Q: The target is a polymerase nucleotidyl transferase domain-containing protein from Aspergillaceae.

Target sequence: MEQMQQQLLQNPFHHLDVVAKEVSTALTSAKCRHGFVNGYAASLVGGTRLTDDVDVIVDADPAEARNLLLRANSCFQVTQANKLVFIGEADATSIELLRGGQTQQLKLPEASSAPLHEVTHGELSGRIDDDKPIPIIHPSVLVLTKTKRWAIYAESTRPKSLKKARGDVADIETILEWLAKHNLCINFTGYPEKPKEELICGVRKLYQMNVAIRPLLKSTMEPQDFGRISS

Starting minibinder: MSKEVKREIKKAPILLFYIVVRLQQQGFKDKELVERAEKAIKELVEIITKPFSDEERVIRLKKLKEILEELLGELKAEDRQ

Modelled complex:
């Protein structure tokens, strides 16, 4: 019983944190600018949702970045399904290397210039035990990437899409709470790959459909931008 | 124990981790919140270790998740003050 209680108090994301540090070490050594995104990044700012994958935007061709990882550490491998994984002690962790998009609607923040936030021991001491910070897309931009994806699924009646939309709202709320705690606002100019008008429309839809997060939106938006979503 | 129940069991430790971290940051000074967290840990251990049916585990996990979410919400509200 006491041994089980101690096990339950350990970092539940340890296996992902190991992978993220190995990915970041290899990319940094190759001078490849990068930042973690999606569910794993949300977990680093307080997200409580279960997540199984590590997604990272990279300032390189994804195939070249994959080769960098494969050469850096034998625990990086490619499965029969052509998926990049990291072979840990217990399980394999899937890794997605991301860059760009083919249309303006699909365009991700460019890793070459996107604002980054370094998650450090002092910020998350129960989880980050050493001085190697983990770079994520800055939460002021990460929230916009999550809102864009949420908007795709927000009005769907399909069960899988609704579950994904609810998960995105939970992550958005966590990110907004982080921004509010740090006296920061949503940074539309940090995501120039998307027109601000499109990003504002997504946030307006979020405001209209999710009454519970409206106070967080008010406290994390410049007054001019908040006026555009609340009217 | 089904695969779905095993996955649901994995979600509670995530909530507990952040609850304990926040209690530690406060120095464990709020004894009511500490006691609620301790009771939640014991309930999770029982859900994992005792020979409950899958149906009983699901019912208990749902109640536990609600307790953990409420506790985490109260701790988050204190941090903003």
């Amino acid at each position: 019983m006491e041994q089980m209680q101690q096990q339950l108090l350990q970092n539940p994301f340890h296996h992902l944190d190991v992978v993220a540090k190995e990915v970041s070490t290899a990319l940094t050594s190759a001078k490849c600018r990068h930042g973690f995104v999606n569910g794993y990044a949300a977990s680093l700012v307080g997200g409580t949702r279960l997540t199984d994958d590590v997604d990272v935007i990279v300032d390189a061709d994804p195939a070249e970045a994959r080769n960098l990882l494969l050469r850096a550490n034998s625990c990086f491998q490619v499965t029969q399904a052509n998926k990049l994984v990291f072979i840990g002690e217990a399980d394999a962790t899937s890794i997605e290397l991301l860059r760009g998009g083919q249309t303006q609607q699909l365009k991700l923040p460019e890793a070459s210039s996107a604002p980054l936030h370094e998650v450090t021991h002092g910020e998350l001491s129960g989880r980050i035990d050493d001085d190697k910070p983990i770079p994520i897309i800055h939460p002021s931009v990460l929230v916009l990437t999550k809102t864009k994806r949420w908007a795709i699924y927000a009005e769907s009646t399909r069960p899988k899409s609704l579950k994904k939309a609810r998960g995105d709202v939970a992550d958005i709320e966590t990110i907004l709470e982080w921004l509010a705690k740090h006296n920061l606002c949503i940074n539309f100019t940090g995501y120039p790959e998307k027109p601000k008008e499109e990003l504002i429309c997504g946030v307006r839809k979020l405001y209209q459909m999710n009454v519970a997060i409206r106070p967080l939106l008010k406290s994390t938006m410049e007054p001019q931008d908040f006026g555009r979503i609340s009217s | 124990m089904s695969k779905e129940v095993k996955r649901e069991i994995k979600k509670a430790p995530i909530l507990l981790f952040y609850i304990v971290v926040r209690l530690q940051q406060q120095g464990f000074k709020d004894k009511e919140l500490v006691e609620r967290a301790e009771k939640a840990i014991k309930e999770l251990v029982e859900i994992i270790t005792k020979p409950f049916s899958d149906e009983e585990r699901v019912i208990r996990l749902k109640k536990l998740k609600e307790i953990l979410e409420e506790l985490l919400g109260e701790l988050k509200a204190e941090d903003r003050q």

All structures and binding effects here are predictions; none of these binders has been made or measured.

What does R7K+I14M+Y18I+L72I do? In the binder's first helix, Arg7 touches target Leu50 and forms a salt bridge with Asp52. Ile14 lies against Pro12, Phe13, Thr48 and Leu50, while Tyr18 meets Phe13, Gly46 and Thr48 and hydrogen-bonds to Arg127 and the Ser43 backbone. Leu72, in helix 3, grazes Thr48.

A: The variant ranks far worse, with no reliable placement on the target. No single substitution can be blamed, so the starting design remains the current lead.

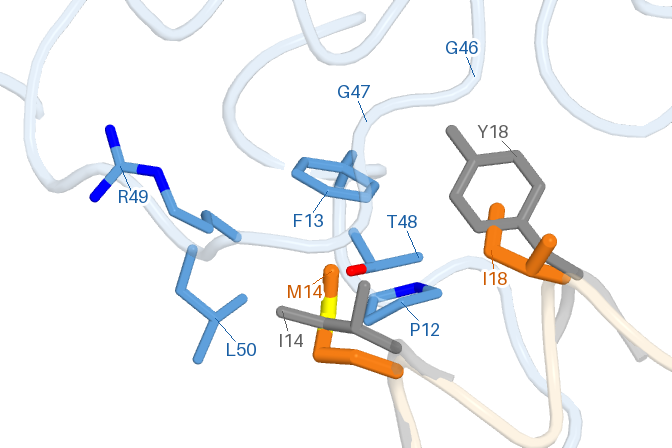
I14M and Y18I near target Pro12, Phe13, Thr48 and Leu50, with old side chains gray, new ones orange and target residues blue. Throughout, dashed lines are the polar contacts of just the one model drawn; the description keeps to bonds found in a majority of the models.

Q: How about I14V alone, at that contact with target Pro12, Phe13, Thr48 and Leu50?

A: It is predicted to bind worse, and its position is uncertain. Valine is one carbon shorter and may fill this largely nonpolar patch less completely.

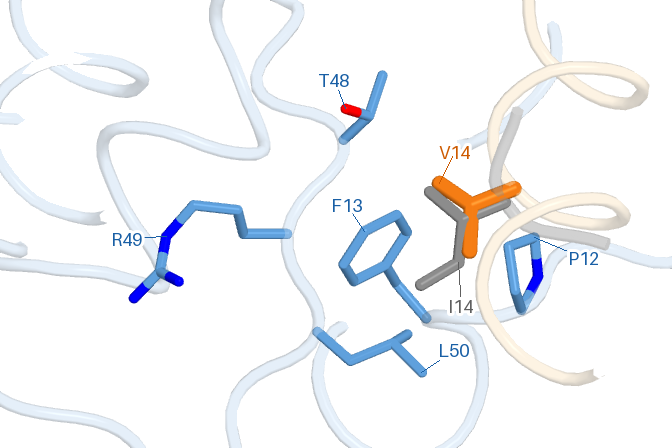
I14V among target Pro12, Phe13, Thr48 and Leu50.

Q: Next door, binder Leu15 rests against target Thr48. What happens with L15D?

A: Predicted binding is much weaker, and no dependable binding mode emerges. Replacing a hydrophobic contact with a charge that prefers water is probably costly.

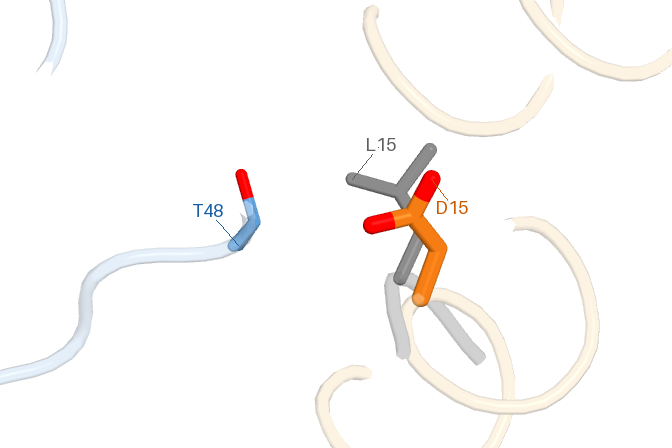
L15D beside target Thr48, with the variant superimposed on the earlier design's pose.

Q: And L15M, at the same Thr48 contact?

A: It ranks worse, though less severely, again without a clear placement. Methionine is still hydrophobic, so leucine's branched shape may matter too.

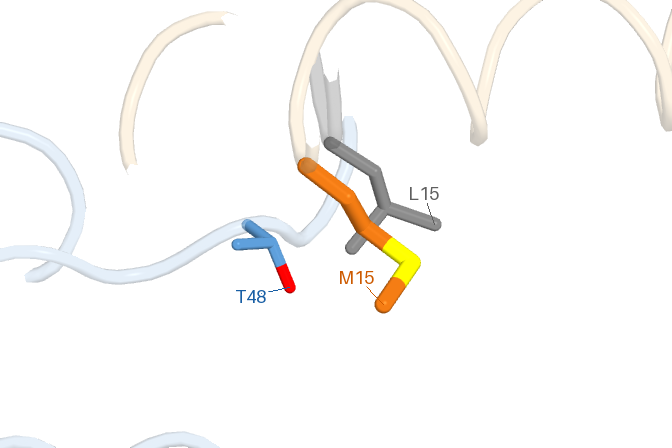
L15M beside target Thr48.

Q: Binder Phe17, in helix 1, touches target Asn11, Pro12, Gly126 and Arg127. What about F17W?

A: The variant is a better predicted binder and becomes the current lead. Trp17 keeps those neighbors and adds Gln10, suggesting that the larger ring covers these loops more fully. Binder Tyr18 also trades its hydrogen bond with Arg127 for one to the Gly47 backbone, and binder Lys11 approaches the like-charged target Lys163.

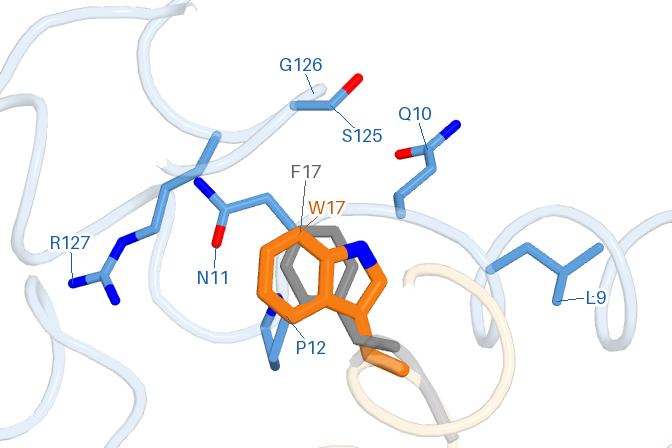
F17W near target Gln10, Asn11, Pro12, Gly126 and Arg127.

Q: How does I14M+L16F+V20A+V45F fare? Binder Ile14 occupies its patch around target Phe13, Leu16 brushes Leu8, Val20 meets Leu9, and Val45 in helix 2 touches Met1, Met4 and Gln5.

A: The calculation strongly disfavors it and cannot settle on an arrangement. Several nonpolar contacts change shape together, so the cause is unresolved.

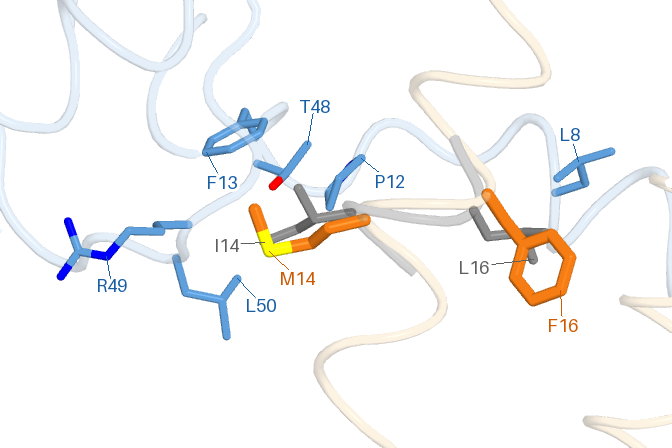
I14M and L16F near target Leu8, Pro12, Phe13, Thr48 and Leu50.

Q: In helix 3, binder Lys76 forms a salt bridge with target Glu177. What does K76T do?

A: It ranks far worse, with no trustworthy docking position. Short, uncharged threonine cannot make that bridge, which likely accounts for the loss.

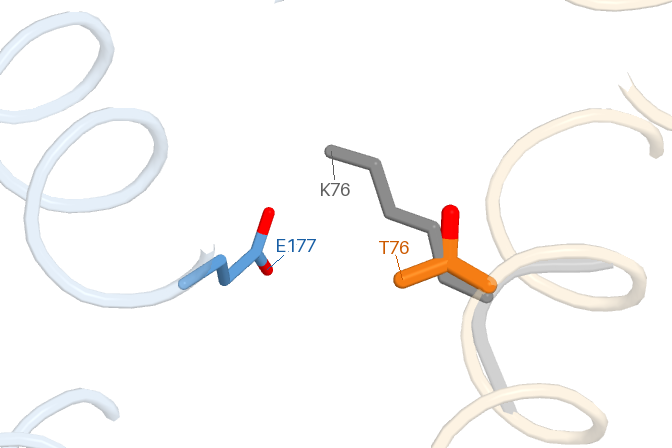
K76T and target Glu177, with the variant superimposed on the earlier design's pose.

Q: What about R7K by itself, where the binder's arginine touches Leu50 and pairs with Asp52?

A: It is predicted to bind far worse. Lys7 makes no lasting target contact, and binder Lys10 and Lys11 lose Leu50 as well, although Trp17 gains Leu9 and Tyr18 regains its bond to Arg127. Positive charge alone seems insufficient: arginine's reach and flat guanidinium group may anchor this end of the helix.

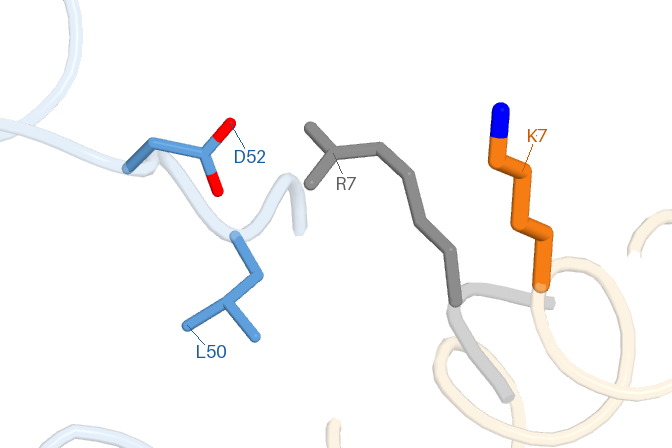
R7K near target Leu50 and Asp52.

Q: Consider I14E+L15V+Y18F+K76H. Binder Ile14, Leu15 and Tyr18 all touch target Thr48, Tyr18 hydrogen-bonds to the Ser43 and Gly47 backbones, and Lys76 pairs with Glu177.

A: This is a much poorer predicted binder, of uncertain orientation. A charge in the nonpolar patch, a smaller residue at 15, the missing hydroxyl and a weakened salt bridge could each contribute.

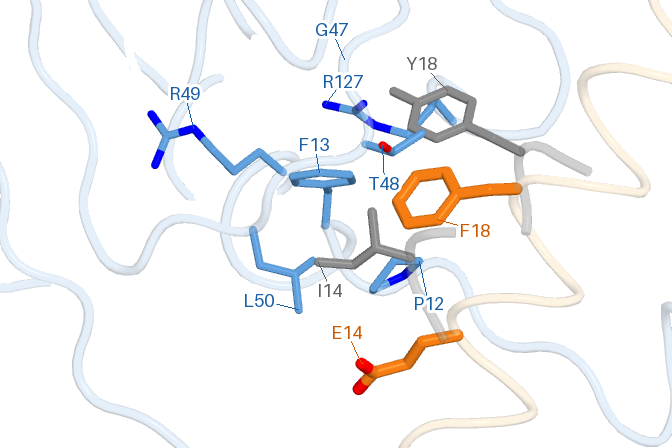
Y18F and I14E near target Pro12, Phe13, Gly47, Thr48, Leu50 and Arg127.

Q: And I14R+L15N+V20N+K76R? These replace the binder's contacts with the Phe13 patch, Thr48, Leu9 and Glu177, respectively.

A: Predicted binding is far weaker, with no credible bound geometry. Making hydrophobic positions polar is a plausible cause, and Arg76 cannot be judged separately. The current lead still carries only F17W.

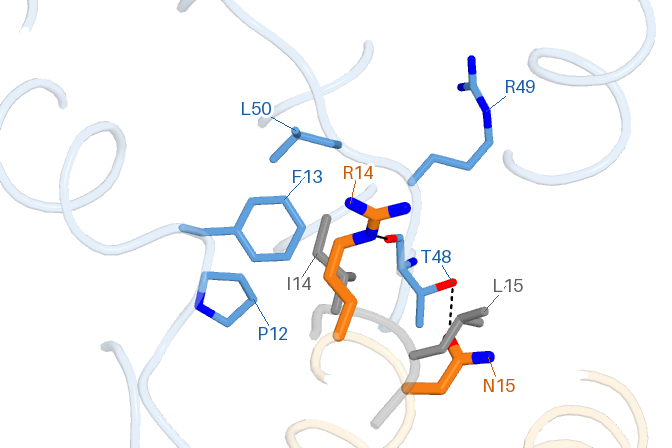
I14R and L15N near target Pro12, Phe13, Thr48 and Leu50.

Q: Binder Pro13, in helix 1, sits against target Leu8. What comes of P13H?

A: It ranks far better and becomes the current lead. His13 retains Leu8, adds Pro12 and hydrogen-bonds to the backbone of Leu8 and Gln10. It probably satisfies exposed backbone groups where the target's helix ends, which proline's side chain cannot do. Removing proline may also steady the binder's helix.

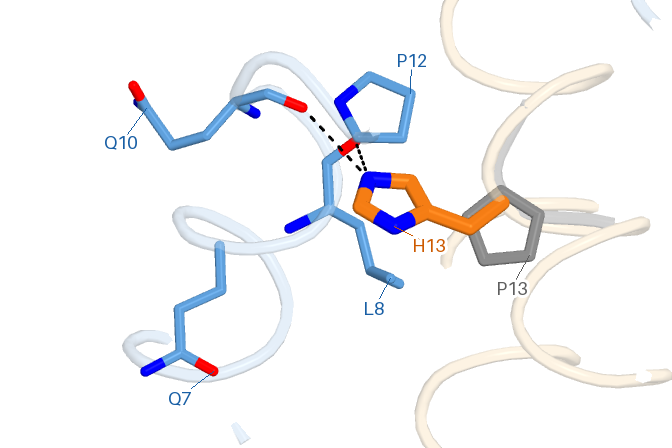
P13H near target Leu8, Gln10 and Pro12.

Q: Further along that helix, binder Val21 has no consistent target contact. What about V21T?

A: Predicted binding is essentially unchanged, so the current lead stays. Thr21 only skims target Ser125, apparently too lightly to matter.

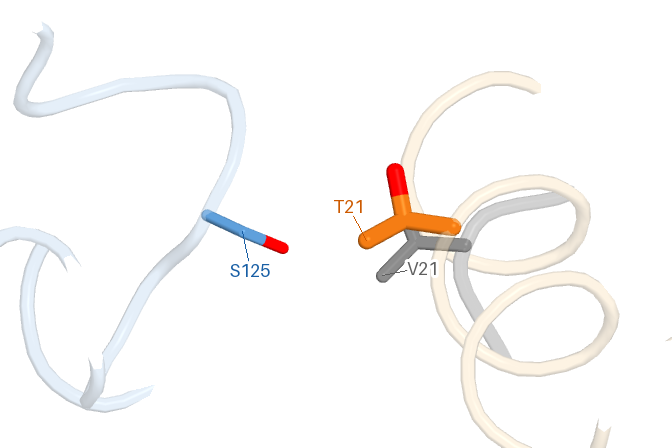
V21T beside target Ser125.

Q: And I59R, at a helix 3 position that also lacks a regular target contact?

A: It ranks about the same and is not kept. Arg59 does not engage the target either, which likely explains the indifference.

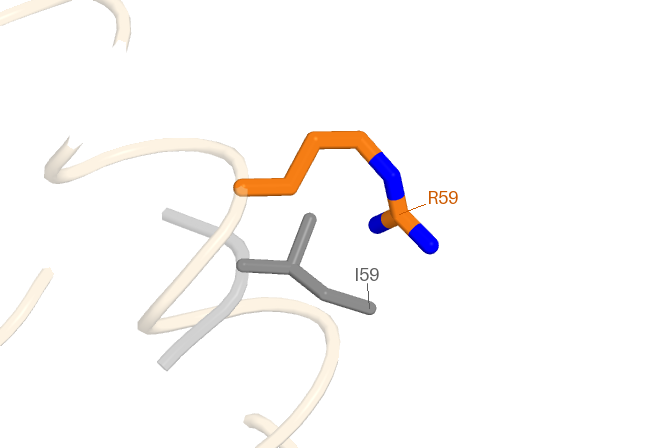
I59R, with no target residue close enough to be drawn.

Q: What does V21T+Q25A+V45A+T49L do? Binder Val21 and Gln25 in helix 1 make no persistent target contact. In helix 2, Val45 touches Met1, Met4 and Gln5, and Thr49 touches Met4.

A: The calculation favors it, and all four substitutions enter the current lead. Ala45 keeps only Met4, Leu49 meets Met1 and Met4, and binder Glu46 gains Met1. Thr21 still skims Ser125, Ala25 stays uninvolved, and Tyr18 loses its bond to Ser43. A better nonpolar fit around the methionines may explain the gain, but only V21T has been isolated, and it was neutral.

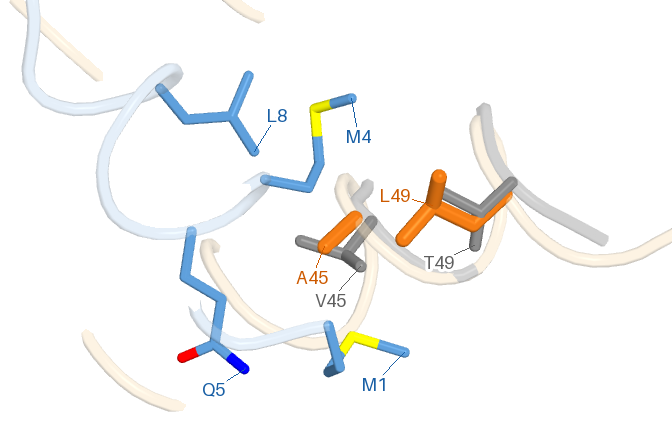
V45A and T49L near target Met1, Met4, Gln5 and Leu8.

Q: How does I14M fare alone, replacing the isoleucine against target Pro12, Phe13, Thr48 and Leu50?

A: It is predicted to bind worse and is not kept. Met14 holds the other contacts but loses Thr48. Together with the valine result, this suggests the patch suits isoleucine's particular size and branching.

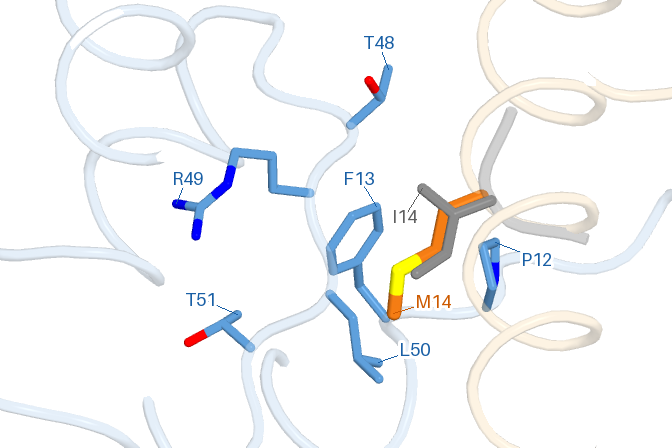
I14M among target Pro12, Phe13, Thr48 and Leu50.

Q: Which design is best overall?

A: The one carrying P13H+F17W+V21T+Q25A+V45A+T49L. It ranks far better than the start, and its interface is confidently predicted.

Final sequence: MSKEVKREIKKAHILLWYIVTRLQAQGFKDKELVERAEKAIKELAEIILKPFSDEERVIRLKKLKEILEELLGELKAEDRQ

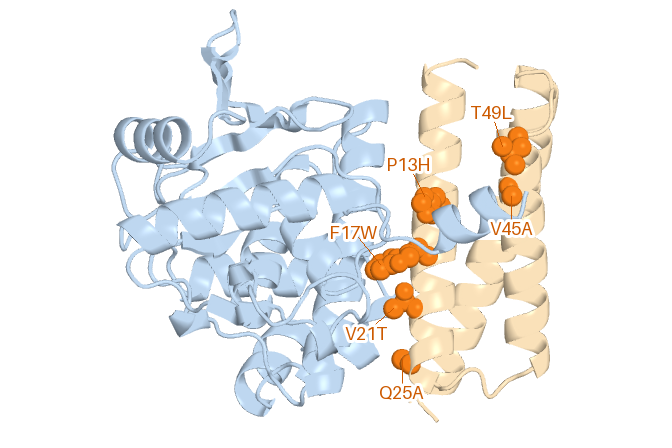
The final complex, with the target pale blue, the binder pale orange and side chains that differ from the start as orange spheres.

Q: What does this target want from a binder?

A: The predictions favor an interface centered on helix 1: arginine at 7 for target Asp52 and Leu50, histidine at 13 for the Leu8 and Gln10 backbone, isoleucine at 14 for the Phe13 patch, leucine at 15 for Thr48, and tryptophan at 17 for Asn11, Pro12 and Arg127. Binder Tyr18 and Val20 add contacts, though neither is varied alone.

Helix 2 offers nonpolar side chains to target Met1, Met4 and Leu8, with Ala45 and Leu49 favored as part of a group. Helix 3 supplies positive charge to Glu177 through Lys76 and Arg80.

The calculations argue against lysine at 7, threonine at 76, aspartate at 15, and even the conservative hydrophobic swaps tried at 14 and 15. Single changes at peripheral positions 21 and 59 make little predicted difference.